The target is a STAS/SEC14 domain-containing protein from Zetaproteobacteria.

Target sequence: MAIERIFFREDNFVLTVIYGRLTNAEIGEHVIQMNREYAACSALVELADCRYLHDISALSSDGLMISAGMEKGQLRTAGSKGAIVVANDVVFGLARVYAAIAAQSRIDSRVYRDLDEAVDWLGMGHLKQAIHTEAEARNV

Starting minibinder: MTRHERLARILRRKIARLRRMLGASPRPFYSAYTDVLLLASEIGDDDGTREAFELYDEYDRAR

Predicted starting complex, target first:
């Protein structure tokens, strides 16, 4: 499993850490699980930390677009912000496509190369240490 | 010709096609763009990645 989620209930915020190897099926399953588990959460803020994602050879454009499209019409995404944090150029390029489609479902969706900038933009600066700790625990 | 050289030629063709798609609808453009990125990554072609980014930025400005 290359995707793990940490829910910060009091902050209405989910940290998603994506690492190692990622498949289209895993992205789709992640979005389905988010829609189900947080169906009652209004405008749930999400940070997807992809800095440790190293193997994208199993991804396709259709899979990315299908998965991003599954965020549409959800109470959790309407009025929410989403950020994706990336380390390398190719993942940056793929994240931009995902964010462009996800922006149809959210207030705004952005891609960052710096974790702290993304956390500040989401308004979660008080969680920086916890976010770093959880993300580093999954650096494989 | 090596596998790398063959894939590099394919990559150049895909980039040329992507450039011709600057007026296309978003789904076909994003699909072609992603294909370029994935192939450039497979063969380690940083110039190909940069060219794709330039076309994406150009596409985004034109919308």
């Amino acid at each position: 499993m290359a995707i793990e989620r940490i829910f910060f209930r009091e902050d209405n915020f989910v940290l998603t850490v994506i690492y190692g190897r990622l498949t289209n099926a895993e992205i789709g399953e992640h979005v389905i699980q988010m829609n189900r588990e947080y169906a009652a959460c209004s405008a749930l803020v999400e940070l997807a930390d992809c800095r440790y994602l190293h193997d994208i050879s199993a991804l396709s454009s259709d899979g990315l677009m299908i998965s991003a499209g599954m965020e549409k019409g959800q109470l959790r995404t309407a009025g929410s912000k989403g950020a994706i944090v990336v380390a390398n150029d190719v993942v940056f390029g793929l994240a931009r496509v995902y964010a462009a489609i996800a922006a149809q479902s959210r207030i705004d969706s952005r891609v960052y190369r710096d974790l702290d900038e993304a956390v500040d933009w989401l308004g979660m600066g008080h969680l920086k240490q916890a976010i770093h700790t959880e993300a580093e625990a999954r650096n494989v | 010709m090596t596998r790398h050289e063959r894939l590099a030629r394919i990559l150049r063709r895909k980039i040329a096609r992507l450039r011709r798609m600057l007026g296309a609808s978003p789904r076909p453009f994003y699909s072609a763009y992603t294909d370029v990125l994935l192939l450039a990554s497979e063969i380690g072609d940083d110039d190909g990645t940069r060219e794709a980014f330039e076309l994406y930025d150009e596409y985004d400005r034109a919308r």

Every structure and binding outcome described here is a computational prediction, not a measurement.

What happens to binding if we make the swaps Y33F/T49V in the binder? It is predicted to weaken. Y33, on the binder's second helix, lies against target G93 and V97 and hydrogen-bonds to the G93 backbone. Phenylalanine keeps the packing but has no hydroxyl to make that bond. On the third helix, position 49 only grazes the target as either threonine or valine. The lost bond is a plausible cause, though the swaps are not tested separately. The starting design remains the running best.

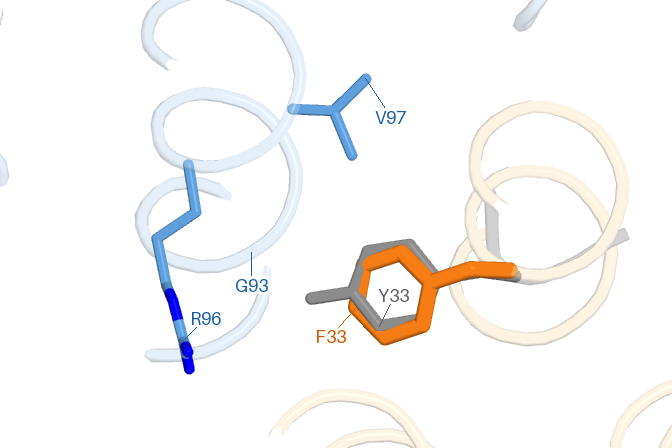
Y33F beside target G93, R96 and V97, with the old side chain in grey, the new one in orange and target residues in blue. Here and below, any dashes link polar atoms that lie close in one sampled model; the discussion ignores those that don't recur across predictions.

What happens to affinity for the target when Y30E is introduced? Predicted affinity falls sharply. The tyrosine, on the second helix, covers a nonpolar patch formed by target M65, V97 and A100, while glutamate reaches only V97. A smaller, charged side chain is probably a poor cover for that patch in this design, and Y30 stays.

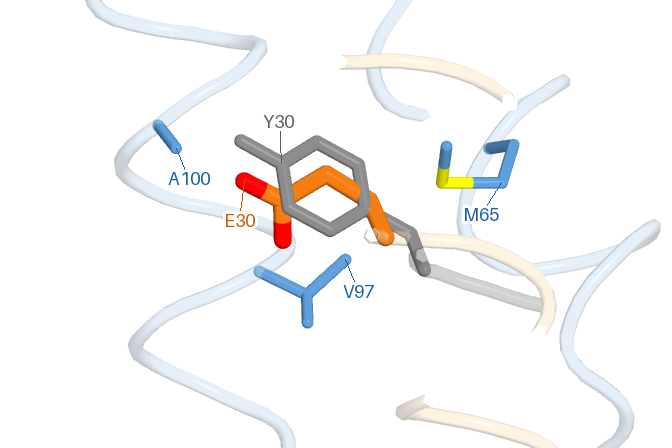
Y30E with target M65, V97 and A100.

Does Y30F/L37F favour binding or disfavour it? The prediction strongly disfavours it. F30 still rests on target V97 and A100 but loses M65. Further along the second helix, L37 sits against target G93 and L94, whereas F37 gives up L94 and meets D89, V90 and G93. Either the lost methionine contact or an ill-fitting ring at 37 could be responsible, and neither swap is kept.

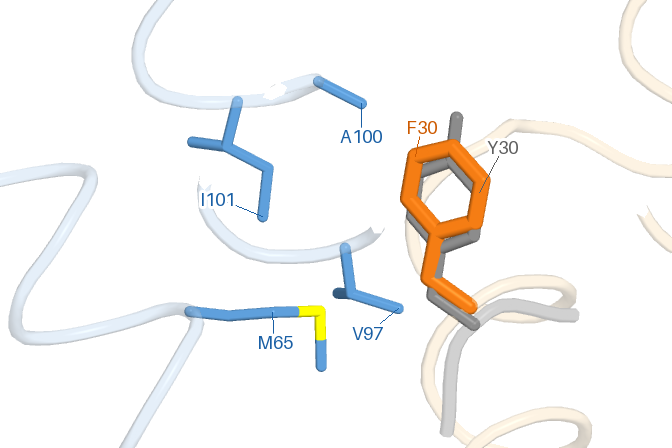
Y30F with target M65, V97, A100 and I101.

Can I order L38T/T49N without worrying about losing binding? No, binding is expected to drop a long way. In the running best, binder L38 rests on target S60 and L94, and binder T49 skims target D89 and V90. The variant cannot be placed reliably on the target, so its contacts are unknown. Trading leucine for the shorter, more polar threonine may remove useful packing, but T49N could also contribute.

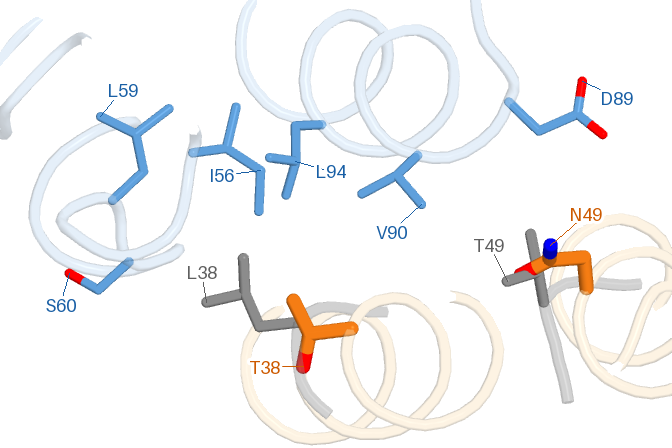
L38T/T49N with target I56, L59, S60, D89, V90 and L94.

What happens to binding if we go with Y33H/S41L? It gets much weaker in the model. Histidine replaces the tyrosine that bonds to the backbone of target G93, and a bulky leucine replaces the small serine next to target V90. No dependable arrangement of the complex emerges, so lost reach at 33 and crowding at 41 are only possibilities. We stay with the starting design.

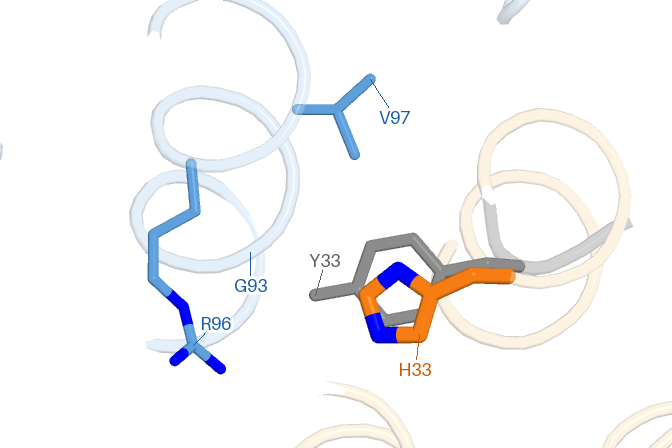
Y33H with target G93, R96 and V97.

How does affinity respond when R27E/F53Y is introduced? Computed affinity falls steeply. Binder position 27 touches target M65 with either charge. F53, on the third helix, lies across target D89, F92 and G93. Tyrosine there gains hydrogen bonds to the backbones of D89 and G93 but stops packing against D89 and F92. That trade may be a poor one, or the charge reversal may hurt. Either way, new hydrogen bonds do not guarantee a better variant.

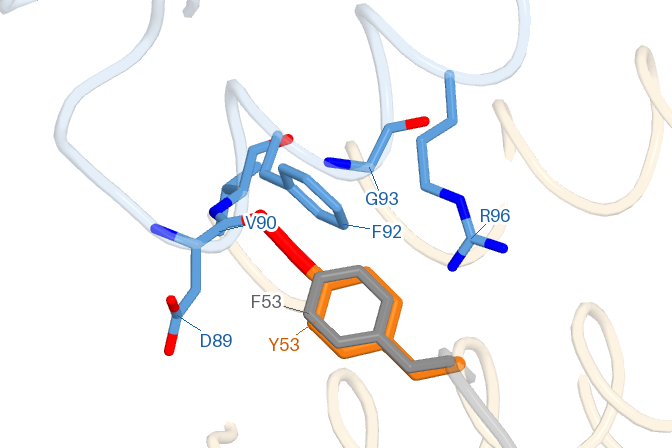
F53Y with target D89, V90, F92, G93 and R96.

Does R27A/S31N favour binding or disfavour it? Neither, the prediction suggests. Alanine at 27 gives up most of the contact with target M65. Binder S31 only brushes target S61, D62 and M65, while asparagine hydrogen-bonds to S61 and D62. Elsewhere, binder L37 loses its contact with target L94. The gains and losses may cancel, or each may matter little, and the running best is unchanged.

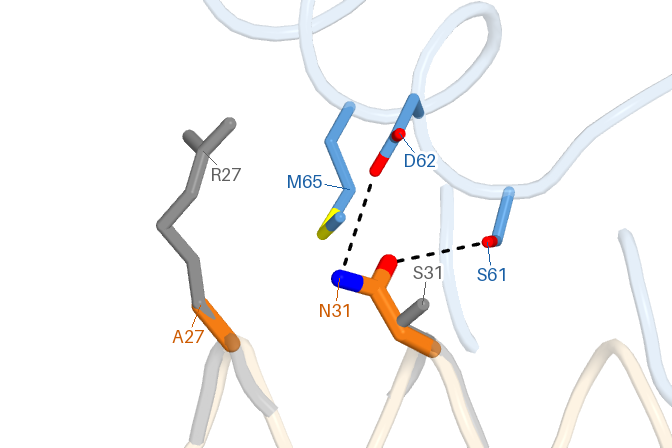
R27A/S31N with target S61, D62 and M65.

Can I order R27K/L38I and count on keeping binding? No, binding is predicted to drop. Lysine preserves both the positive charge and the contact with target M65. Isoleucine at 38, however, loses leucine's packing against target S60 and L94 and only grazes I56 and L59. That makes L38I the likelier cause: isoleucine is just as large and nonpolar, but it branches closer to the backbone and fills a different space.

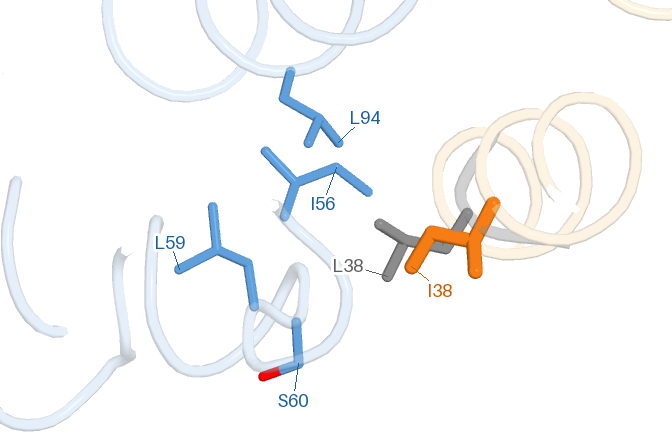
L38I with target I56, L59, S60 and L94.

What happens to binding with S41N/D60E? It is predicted to improve. Asparagine at 41 sits against target V90, just as serine does, and position 60 on the binder's third helix has no lasting target contact as either aspartate or glutamate. These contacts do not explain the gain, and neither swap can be credited alone. Both are carried forward in the new running best.

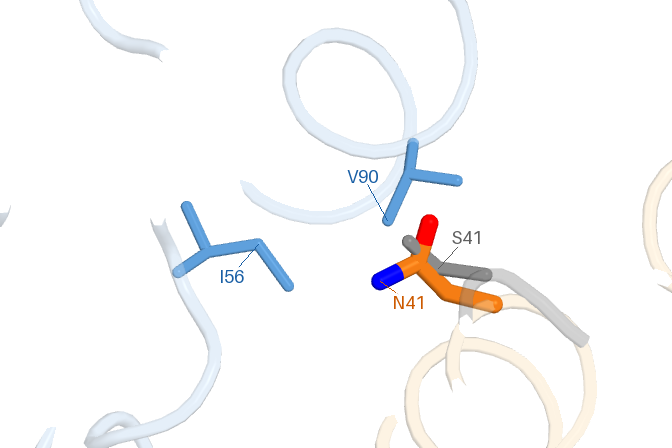
S41N with target I56 and V90.

What happens to affinity when L37S is introduced into this binder? Modelled affinity falls. Leucine lies against target G93, while serine makes only glancing contact with V90 and L94. Binder Y33 also loses its bond to the G93 backbone, although binder L38 picks up target L59. Glycine has no side chain and leaves a shallow hollow on a helix, which leucine probably fills better than serine does. L37 stays.

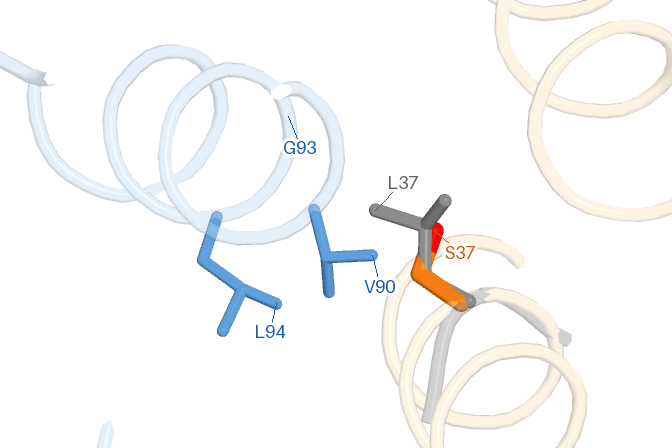
L37S with target V90, G93 and L94.

Does Y33H/T49Y work for binding or against it? Heavily against it, according to the prediction. H33 loses the bond and the packing at target G93 and scarcely reaches V97. The larger Y49 gains contact with target V90, but binder F53 comes away from target F92. Each variant that replaces Y33 has fared badly, which suggests the tyrosine matters, though a second swap has always come with it.

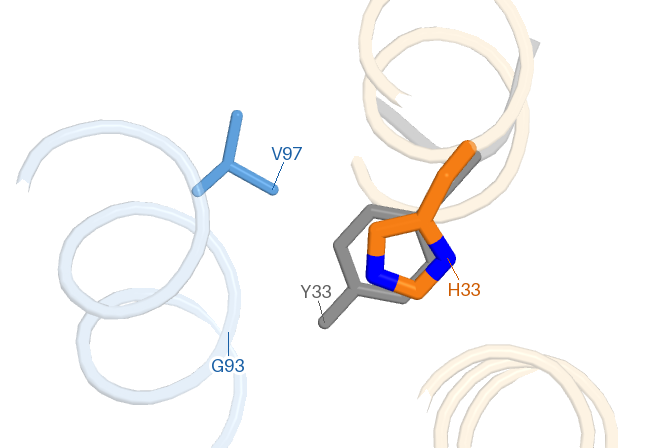
Y33H with target G93 and V97.

Can I order S31Y without putting binding at risk? Yes, binding is expected to hold steady. The tyrosine settles against target S61, D62 and M65, and its backbone hydrogen-bonds to S61. The backbone of binder D35 also bonds to S61, and binder L38 reaches target L59. The added contacts bring no clear predicted benefit, for reasons they do not reveal, so the swap is not adopted.

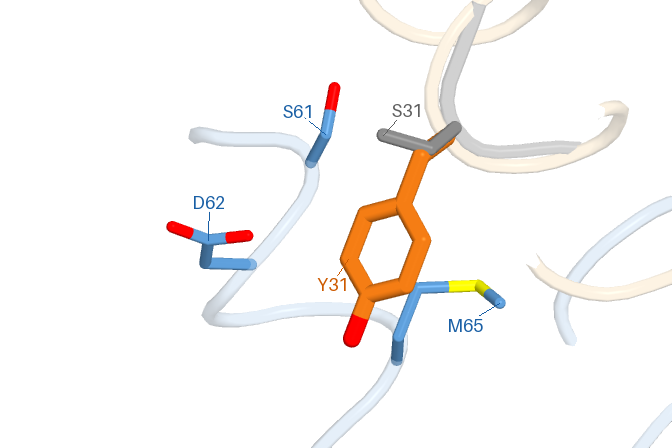
S31Y with target S61, D62 and M65.

What happens to binding if we choose R27P/S31A? Very little; predicted binding is roughly unchanged. Proline at 27 retains only a light touch on target M65, and alanine at 31 skims target S61 and M65 much as serine does. Both positions seem to accept quite different side chains, as one would expect at the rim of an interface. The running best stays as it is.

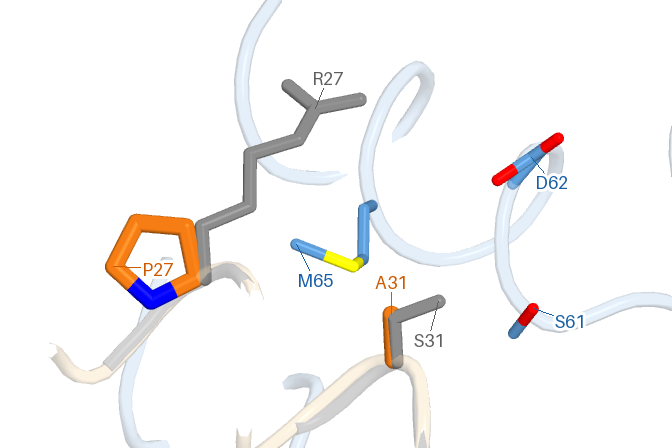
R27P/S31A with target S61, D62 and M65.

What becomes of affinity when R27D/L37G is introduced? It is predicted to fall a long way, and the variant has no trustworthy placement on the target. Glycine removes the side chain that covers target G93 and also tends to destabilise helices. Given the setback with L37S alone, position 37 is a reasonable suspect, though the aspartate at 27 may share the blame. Neither swap is kept.

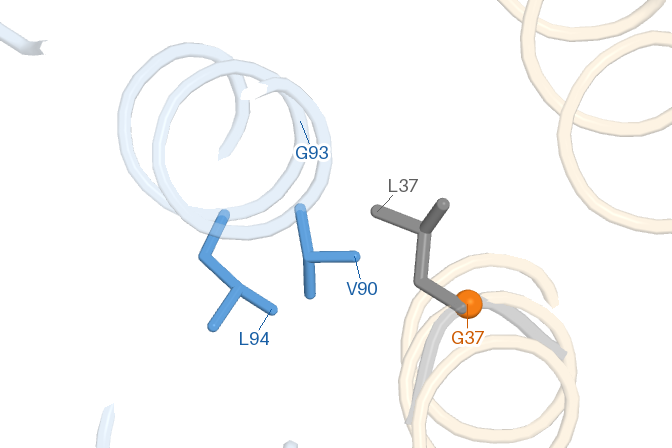
L37G with target V90, G93 and L94, with the variant laid onto the earlier design's pose.

Does F53H favour binding or disfavour it? The prediction favours it strongly. Histidine keeps the packing against target D89 and F92, gives up G93, and hydrogen-bonds to the D89 backbone. Its neighbours adjust too: binder Y33 switches its hydrogen bond from the target's G93 backbone to R96, and binder T49 closes onto D89.

A compact polar ring seems to suit this spot beside an aspartate. The longer tyrosine also bonds to that backbone, yet fares badly alongside R27E, so the size of the donor may matter as well as the bond. Because F53H comes alone, it earns the credit, and it joins the running best.

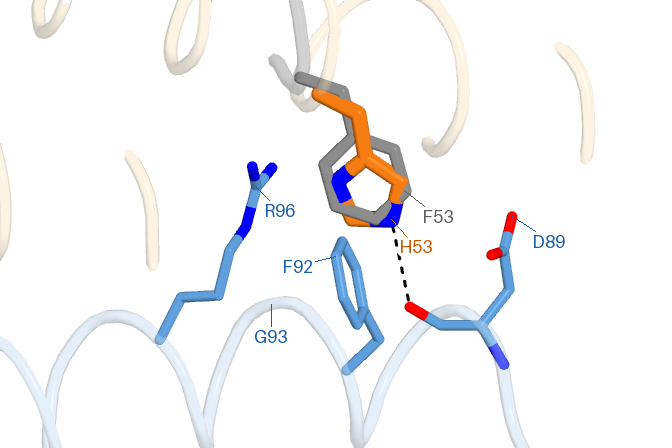
F53H with target D89, F92, G93 and R96.

Can I order R27D/H53N without worrying about losing binding? Yes, modelled binding stays about level. Asparagine at 53 keeps the bond to the backbone of target D89 but loses the ring's packing on D89 and F92. Binder D27 and Y30 both gain packing against target M65, and binder L38 against target L59. A compact hydrogen-bond donor may be enough at 53, unless those other gains mask a loss. The running best keeps R27 and H53.

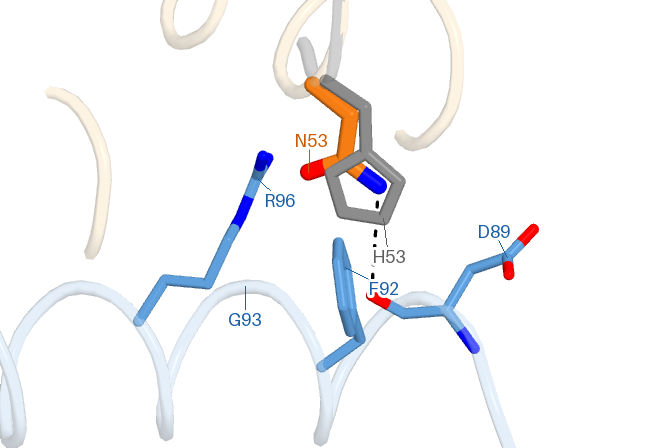
H53N with target D89, F92, G93 and R96.

What happens to binding if we go with R27N/T34A? It improves in the prediction. In the running best, R27 only grazes target M65 and I101, whereas asparagine rests on M65 and hydrogen-bonds to target Q104. Alanine at 34 keeps threonine's contact with target S61. Binder Y30 and S31 gain packing on M65, and binder L38 on target L59, while binder T49 and H53 lose theirs on target D89 and F92, respectively.

The new bond may help, and the smaller alanine may let the second helix sit closer, but their effects cannot be separated. Both swaps enter the running best.

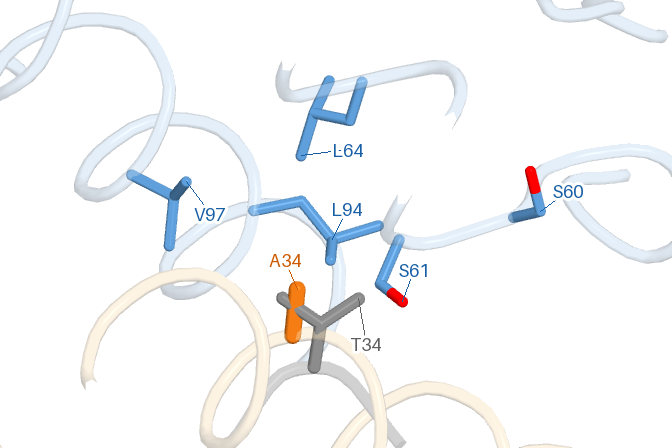
T34A with target S60, S61, L64, L94 and V97.

What happens to affinity for the target when N27L/Y30E is introduced? Predicted affinity holds steady. Leucine keeps the contact with target M65 but cannot bond to Q104, and E30 touches target A100 while losing M65 and V97. Meanwhile, binder A34 reaches V97, and binder E60 forms a salt bridge with target R96.

These gains may offset the losses. Y30E alone is very costly in the starting design, so its effect appears to depend on the surrounding sequence. The variant does not displace the running best.

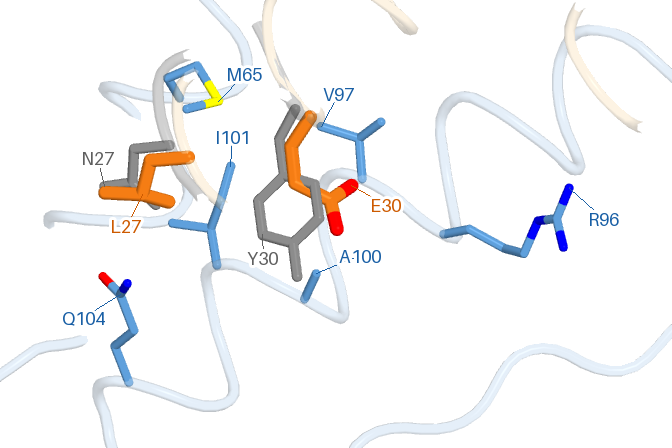
N27L/Y30E with target M65, R96, V97, A100, I101 and Q104.

The best design overall carries R27N/T34A/S41N/F53H/D60E. It is predicted to bind far better than the starting design, and its interface is modelled with confidence.

Final sequence: MTRHERLARILRRKIARLRRMLGASPNPFYSAYADVLLLANEIGDDDGTREAHELYDEYERAR

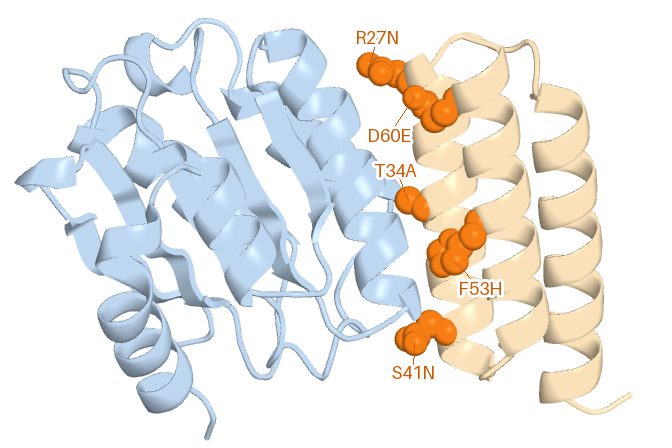
The whole final complex, with the target in pale blue, the binder in pale orange and the side chains that differ from the start as orange spheres.

For this target, the predictions favour a binder helix that lays aromatic and aliphatic side chains over target G93, L94, V97, A100 and M65. Leucine is the preferred residue at binder position 37, against target G93 and L94, and at 38, against L59, S60 and L94. Tyrosine appears to suit position 33, where it covers target G93 and V97 and hydrogen-bonds to R96. Binder Y30 covers target M65, V97 and A100, although the need for it depends on context.

Around that core, the predictions favour compact polar side chains. The clearest case is histidine at binder position 53, bonding to target D89, with asparagine a possible substitute. Binder N27 near target Q104 with a small A34, and binder N41 near target I56 and V90 with E60, are supported only as pairs. Binder Y56 and D57 engage target R96 through packing and a salt bridge, but no variant tests them.

The predictions argue against shrinking L37 and, on the less direct evidence of paired swaps, against enlarging it, putting threonine or isoleucine at 38, or replacing Y33. Extra contacts at binder position 31 bring no clear gain, and no variant that alters 49 does well. The favoured binder keeps its leucine and tyrosine core and places well-sized hydrogen-bonding groups around it.